# Designing a minibinder for a bacterial bleomycin resistance protein

Target, bleomycin resistance protein: MEFNRLTPELQVSNIAQSKLFYVKQLGFTVEFEREEDRFILISYEGSQLMLEEDHPEAWITEAPVFPRGRGINFQIEVNSLSSIIAKIKEYCITYFREPKEQWYRINNKEEGVKELLIQDPDGYLLRFQEYLGERDYTGLI

Starting binder: SKEEELKEAQKILQKKFHKKGSATFSMLREDGKLRLLVTLFDKKLVKDFDKKAKELGLVEHDILNSSKYKKNKPAFLQYEIKD

Folding the sequences together gives this model.
Amino acid sequence: MEFNRLTPELQVSNIAQSKLFYVKQLGFTVEFEREEDRFILISYEGSQLMLEEDHPEAWITEAPVFPRGRGINFQIEVNSLSSIIAKIKEYCITYFREPKEQWYRINNKEEGVKELLIQDPDGYLLRFQEYLGERDYTGLI
Amino acid sequence: SKEEELKEAQKILQKKFHKKGSATFSMLREDGKLRLLVTLFDKKLVKDFDKKAKELGLVEHDILNSSKYKKNKPAFLQYEIKD
């Protein structure tokens, strides 16, 4: 089993609630699990997250506050945003930000993405993004 | 239907209690029963939330709602439509 070169580890308040959200509702894969440590490695189309339930010896800087992960969001590029949208509809998950198409200038072109944001059970902000391609920059007159 | 009633209740509760990521909502169907799953990040809202949910005809699922692990935990609440 291979870890990505960057693999975030999230302290979660209840691993069973996290597994319900990520695995059962959203369809993430459990790549590896250490039940005795209440730890899982999950993935979705190559993106990886480690989840570990709170414990006294966790590597944290300060006691976390809810919603967790303030100042961070995790961009998770997906092949099709419609698949995530279908899961959100099926399980009636609240949006932090509804799906929206955005185009960003990069030199003489624009790159397009469609993205949405939801929070996990601890408030960690997930940004699911589908790449839409490039187009010429029109530079409106 | 009970499913439509629960979805309507979720919309009302979201409108009242969800402000900029202050709560999350989802649903799960288990053993033919549809449940509303709620996380409240501000535990001070639990009483008001529960009161409103009951006014909308929801019943708290006692086994799955837990306040025993209060330190560093949000409120995890589950509701069903009253029979």

All structures and binding outcomes here are computed predictions, and none has been measured.

## The binder's first strand and loops

Problem 1. In the starting binder, our first parent, K7 and M27 touch target C92, F41 rests against target F66, P67 and P121–G123, and N72's backbone bonds to target R68. Would K7E, M27E, F41R and N72Q together be a predicted gain or loss for binding?

Solution. A large loss, with no reliable placement on the target. Putting charged arginine against a largely nonpolar patch is one plausible cause.

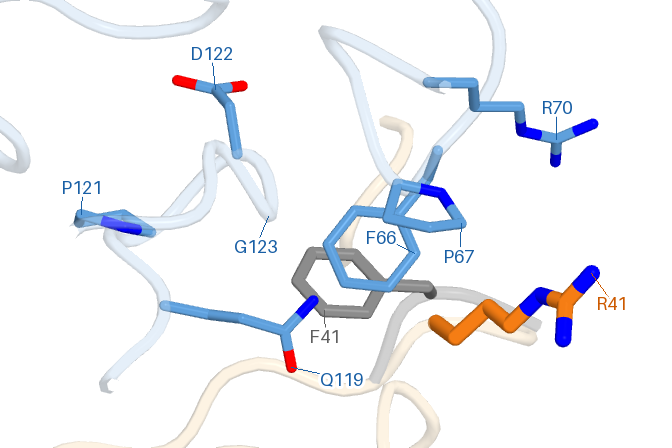
F41R near target F66, P67 and P121, with the old side chain gray, the new one orange and target residues blue. The close-ups each come from a single predicted structure, whose polar contacts are dashed; only those that persist from model to model count as bonds in the text.

Problem 2. Binder Q14 touches target T94, M27 pairs with target Y91, and F76 lies against target N14 and Q17. Is predicted binding preserved with Q14R, M27L and F76A?

Solution. No, it is greatly reduced, and docking becomes uncertain. Alanine may leave a gap where the ring sat.

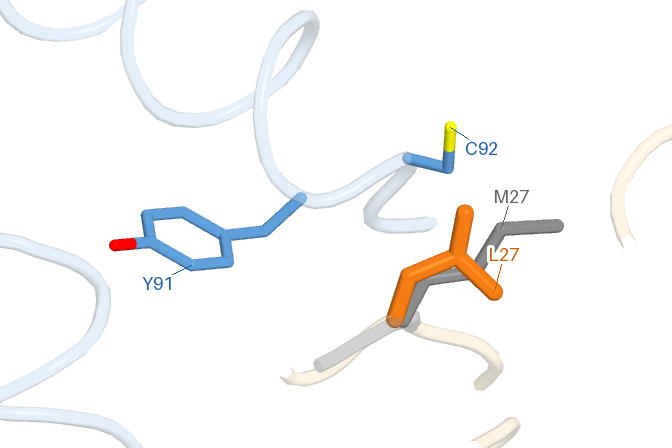
M27L beside target Y91 and C92.

Problem 3. Binder Q10 bonds to target C92's backbone and P74 touches target F66, while K20 and T39 graze target F96 and P121, respectively. Do Q10K, K20Y, T39R and P74V help or harm predicted binding?

Solution. They harm it badly, leaving no trustworthy complex. Removing proline may loosen its loop, though any of the changes could contribute.

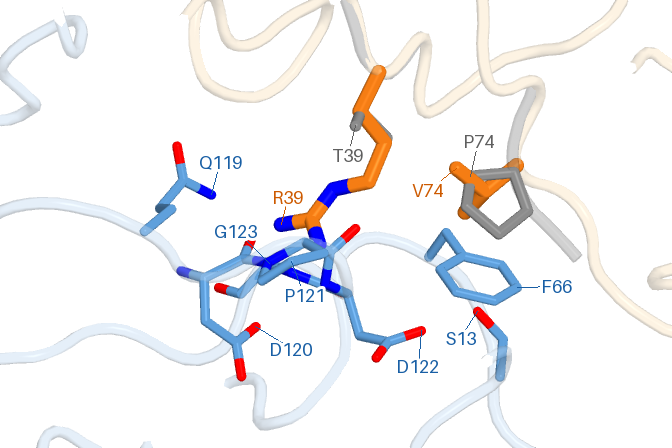
T39R and P74V, overlaid on the parent's pose, near target F66 and P121.

Problem 4. Binder F41 covers the target patch around F66 and P121, and N72 meets target R68. Do F41N and N72M weaken predicted binding?

Solution. Yes, severely, and the model finds no convincing fit. Small, polar asparagine probably cannot replace the ring's hydrophobic surface.

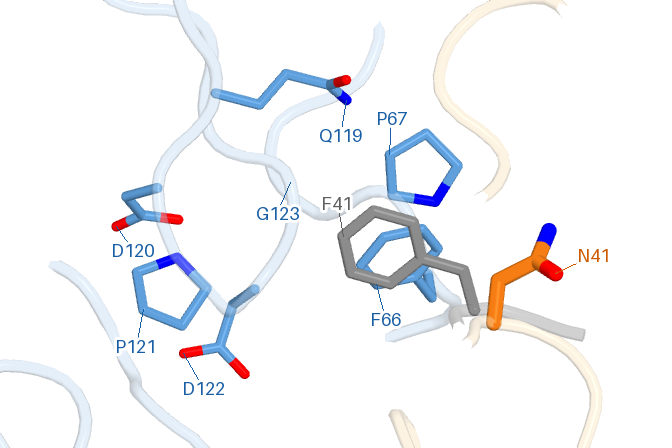
F41N near target F66, P67 and P121.

Problem 5. Binder F25 makes backbone bonds with target T94, K73 bonds to target S13's backbone, and F76 touches target N14 and Q17. Are F25E, K73R and F76S a predicted gain or loss?

Solution. A large loss, without a dependable pose. Trading aromatic rings for polar groups could cost both interface packing and fold stability.

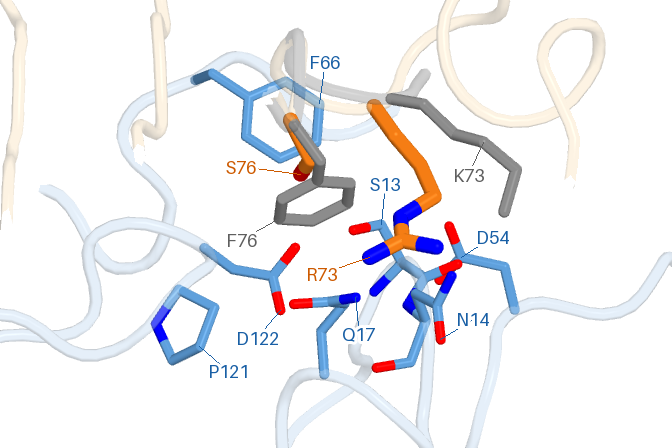
K73R and F76S, overlaid on the parent's pose, near target S13, N14 and Q17.

Problem 6. Binder M27 touches target C92 and bonds through its backbone to target Q25 and Y91; K71 has no lasting target contact. Is predicted binding preserved with M27Q and K71P?

Solution. Preserved and improved, so both changes enter the parent. Q27 repeats methionine's contacts and P71 adds none, leaving the gain unexplained by contacts. Proline may stiffen the loop.

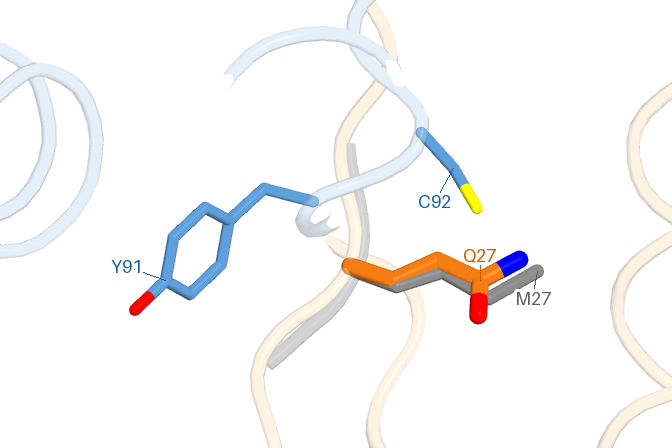
M27Q beside target Y91 and C92.

## The binder's helices and strand edge

Problem 7. Binder K7 touches target C92, F25 pairs with target T94, and L28 lies against target L20, K24 and Y91. Do K7R, F25N and L28F help or harm predicted binding?

Solution. They harm it greatly, and placement is unreliable. Asparagine favors strands less than phenylalanine does, which might disturb the pairing.

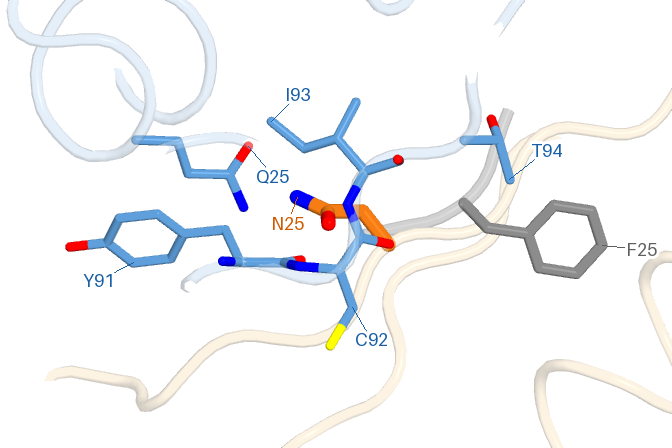
F25N, overlaid on the parent's pose, near target C92 and T94.

Problem 8. Binder Q10 bonds to target C92, H18 brushes target Y95, and N65 has no steady partner. Do Q10V, H18I and N65W weaken predicted binding?

Solution. Yes, sharply, with no credible docking. Valine cannot supply glutamine's hydrogen bond and suits a helix poorly, so it is one suspect.

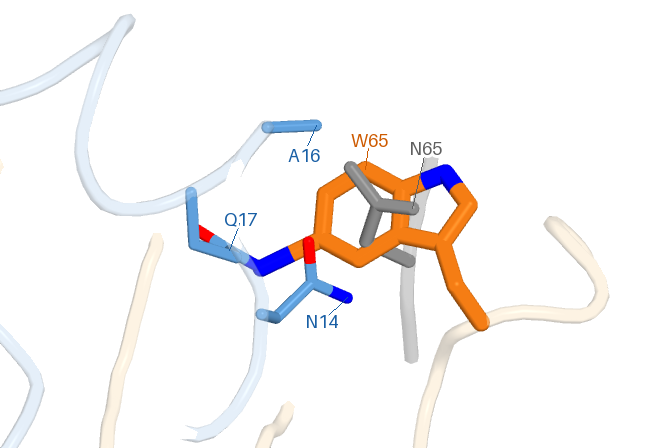
N65W near target N14, A16 and Q17.

Problem 9. Binder K7 touches target C92, S26 bonds to target Q25 beside I93, and K73 bonds to target S13. Would K7R, S26Y and K73N be a predicted gain or loss?

Solution. A large loss, and the arrangement is left unresolved. Tyrosine may be too bulky for serine's site.

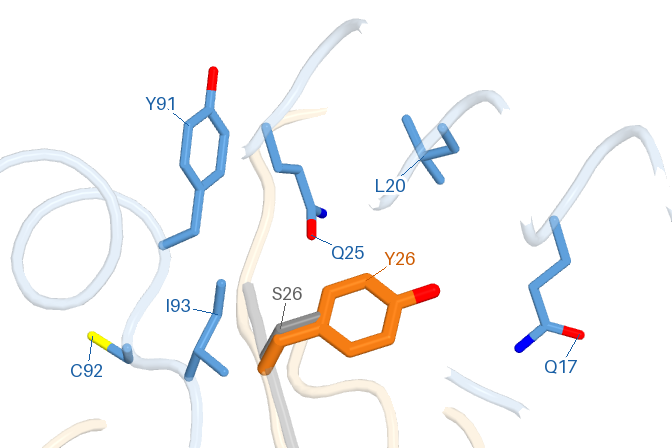
S26Y near target Q25, Y91 and I93.

Problem 10. Binder Q27 meets target Q25, Y91 and C92, T39 skims target P121, and S66 has no regular contact. Is predicted binding preserved with Q27L, T39I and S66N?

Solution. No, it falls steeply. I39 now presses against target P121 and L27 keeps its Y91 pairing, but binder positions 26 and 27 lose their bonds to target Q25. The added packing apparently cannot compensate.

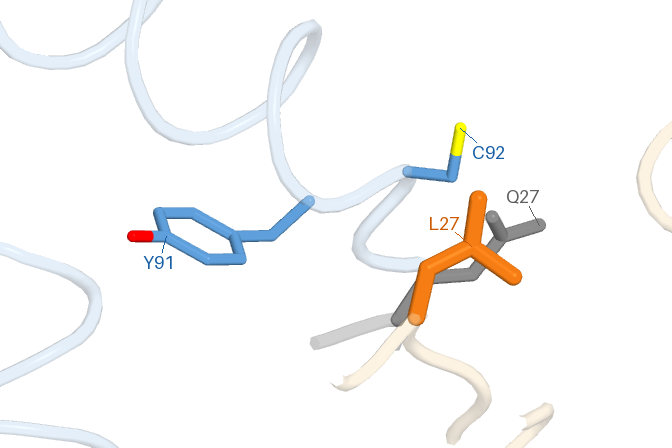
Q27L beside target Y91 and C92.

## The binder's loops and their neighbors

Problem 11. Binder F41 covers the target's F66 and P121 patch, K73 bonds to target S13, and K47 makes no stable contact. Do F41W, K47P and K73M help or harm predicted binding?

Solution. They help, and all are carried forward. W41 keeps the old contacts, reaches target Q119 and bonds to target P121's backbone, while M73 rests against target S13. Tryptophan's larger ring and NH donor plausibly suit this patch, although its effect is not isolated.

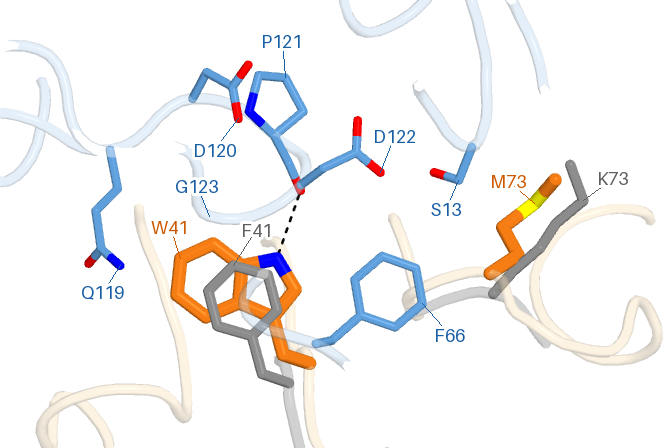
F41W and K73M near target S13, F66, Q119 and P121.

Problem 12. Binder F25 pairs with target T94, and L28 touches target L20, K24 and Y91. Do F25L and L28I weaken predicted binding?

Solution. Yes, greatly, and no pose is convincing. Both changes stay hydrophobic, so shape probably matters; F25's ring may support the strand.

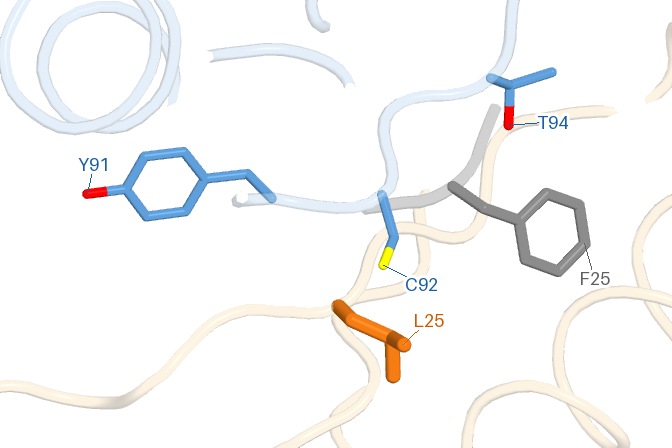
F25L, overlaid on the parent's pose, near target C92 and T94.

Problem 13. Binder T24 grazes target T94, Q119 and D120, M73 touches target S13, and P74 touches target F66. Are T24N, M73Y and P74M a predicted gain or loss?

Solution. A large loss. N24 bonds to target Q119's backbone and M74 still meets F66, but Y73 leaves S13 and only brushes target P64 and F66. The binder loop may have lost useful packing and rigidity.

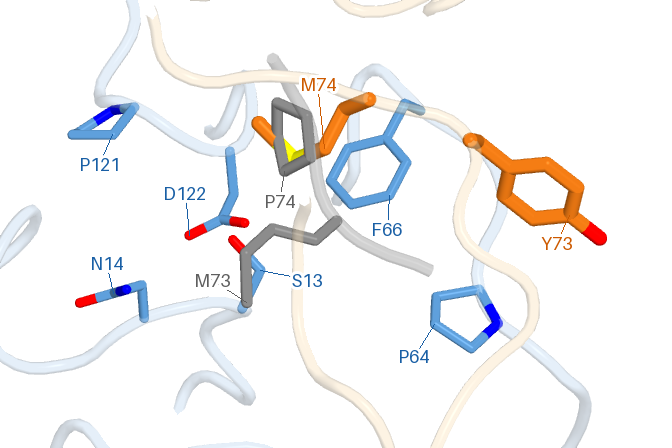
P74M and M73Y near target S13, P64 and F66.

## The binder's strand along target Y91–T94

Problem 14. Binder Q10 bonds to target C92, T24 skims target Q119, S26 bonds to target Q25, and M73 touches target S13. Is predicted binding preserved with Q10W, T24W, S26M and M73S?

Solution. No, it is much reduced. W24 spreads over target F21 and Q119–P121, but W10 and M26 replace hydrogen bonds with simple contact, and S73 hardly reaches target S13. Added bulk seems a poor substitute for those interactions.

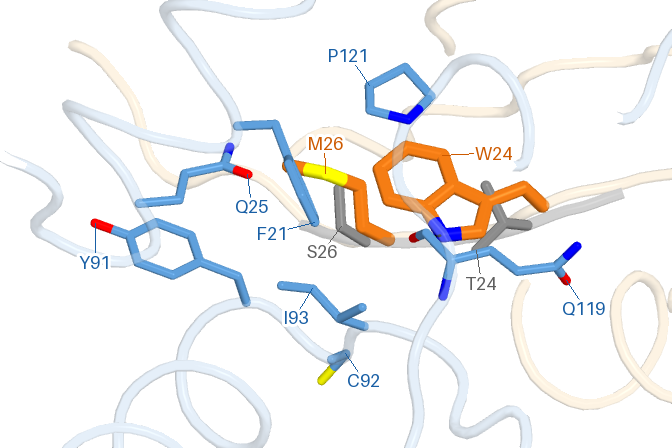
S26M and T24W near target F21, Q25, I93 and Q119.

Problem 15. Binder S26 and Q27 both bond to target Q25, and Q27 also pairs with target Y91. Do S26V and Q27N help or harm predicted binding?

Solution. They harm it greatly. V26 touches target Y91 and I93, and N27 keeps the pairing, but neither bonds to Q25. Serine's hydroxyl may be an important anchor.

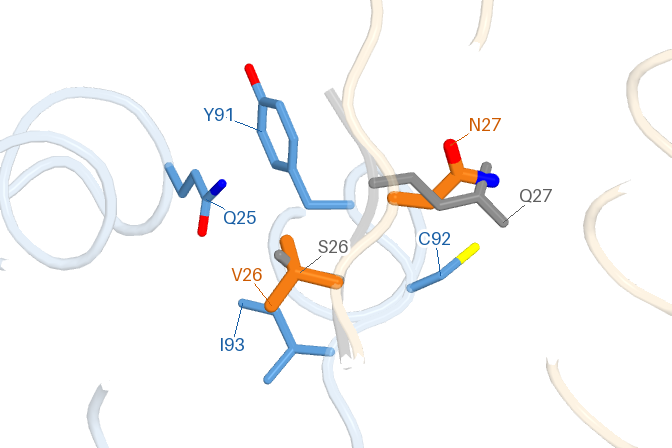
S26V and Q27N near target Q25, Y91 and I93.

Problem 16. Binder Q10 bonds to target C92, L28 touches target L20, K24 and Y91, and P74 meets target F66. Do Q10T, L28D and P74M weaken predicted binding?

Solution. Yes, severely. T10 and D28 make only glancing contact, M74 adds target S13, and the binder shifts, breaking F25's bonds to target T94. Shorter polar side chains may no longer hold the strand in place.

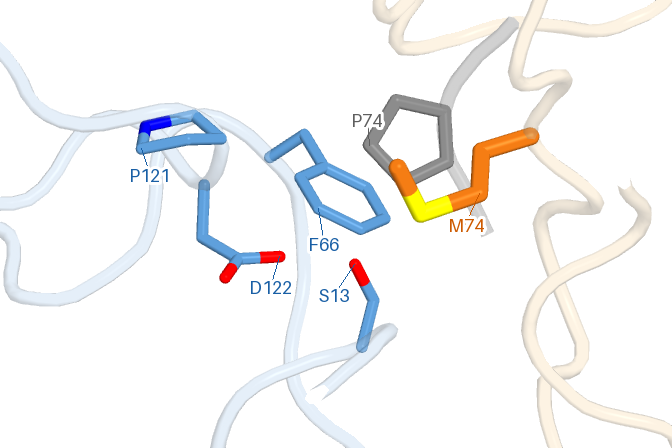
P74M near target S13 and F66.

Problem 17. Binder Q10 bonds to target C92, G21 brushes target P67, and F25 and Q27 pair with target T94 and Y91, respectively. Would Q10H, G21Y, F25A and Q27R be a predicted gain or loss?

Solution. A large loss. H10 keeps its bond, but Y21 and R27 find no steady partner, and A25 takes over the pairing with target Y91. The strand appears to have slipped out of register.

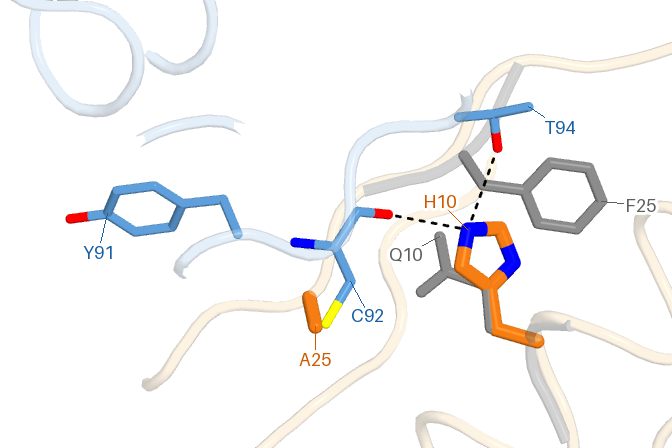
F25A and Q10H near target Y91, C92 and T94, with the parent overlaid on the new pose.

Problem 18. Binder K7, Q10 and Q27 surround target C92, and M73 touches target S13. Is predicted binding preserved with K7L, Q10E, Q27L and M73R?

Solution. No, it drops heavily, and placement is uncertain. Glutamate lacks the amide donor that probably bonds to C92's backbone. Leucine at 27 has also accompanied losses before, though never alone.

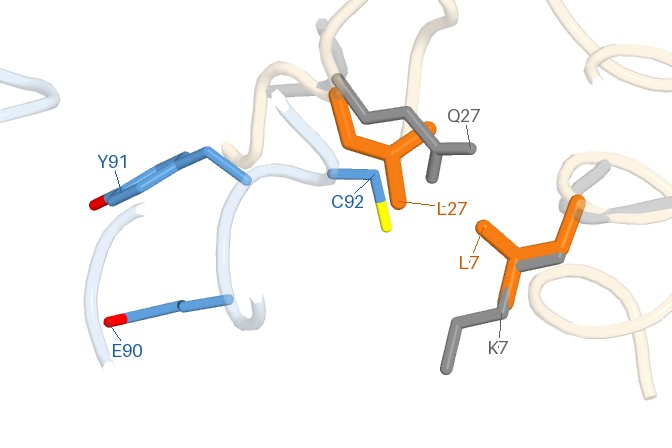
Q27L and K7L near target E90, Y91 and C92.

Problem 19. Binder Q14 bonds to target T94, H18 touches that same residue, L28 meets target L20, K24 and Y91, and K44 has no steady contact. Do Q14E, H18N, L28I and K44D help or harm predicted binding?

Solution. They help, and all are kept. E14 retains the bond, N18 and I28 make only light contact, and binder G21 regains a backbone bond to target Q119. These contacts do not readily explain the gain. L28I's presence here suggests that F25L was the larger problem in trial 12.

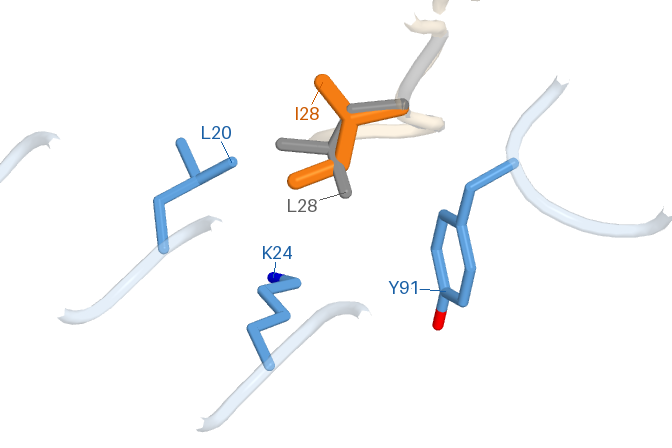
L28I near target L20, K24 and Y91.

## The whole interface

The best design combines trials 6, 11 and 19. Its modelled interface is confident, and its predicted binding is far better than the starting binder's.

Final binder: SKEEELKEAQKILEKKFNKKGSATFSQIREDGKLRLLVTLWDKDLVPDFDKKAKELGLVEHDILNSSKYKPNMPAFLQYEIKD

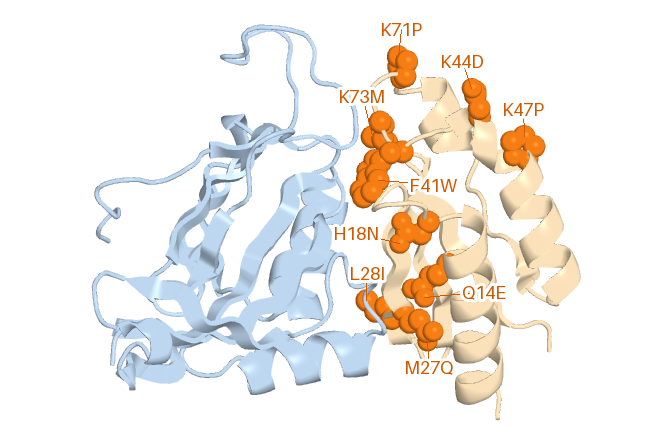
The final complex, with the target pale blue, the binder pale orange and side chains changed from the start as orange spheres.

Because changes always came in groups, each residue preference is an inference. The predictions favor a binder strand paired with target Y91–T94, carrying aromatic F25, small polar S26 to bond with target Q25, and glutamine at 27. Beside it, they favor binder K7 against target C92, Q10 as a donor to its backbone, and a hydrogen-bond partner for target T94 at position 14.

Over target F66, P67 and P121, the predictions favor a large aromatic at binder position 41, with tryptophan in the best design. Binder M73, P74 and F76 supply further packing around target S13, F66 and Q17.

The predictions disfavor replacing binder Q10, F25, S26 or P74, shrinking F76, putting leucine at 27, and placing arginine or asparagine at 41. Extra contacts are not expected to help when they cost the strand its alignment and hydrogen bonds.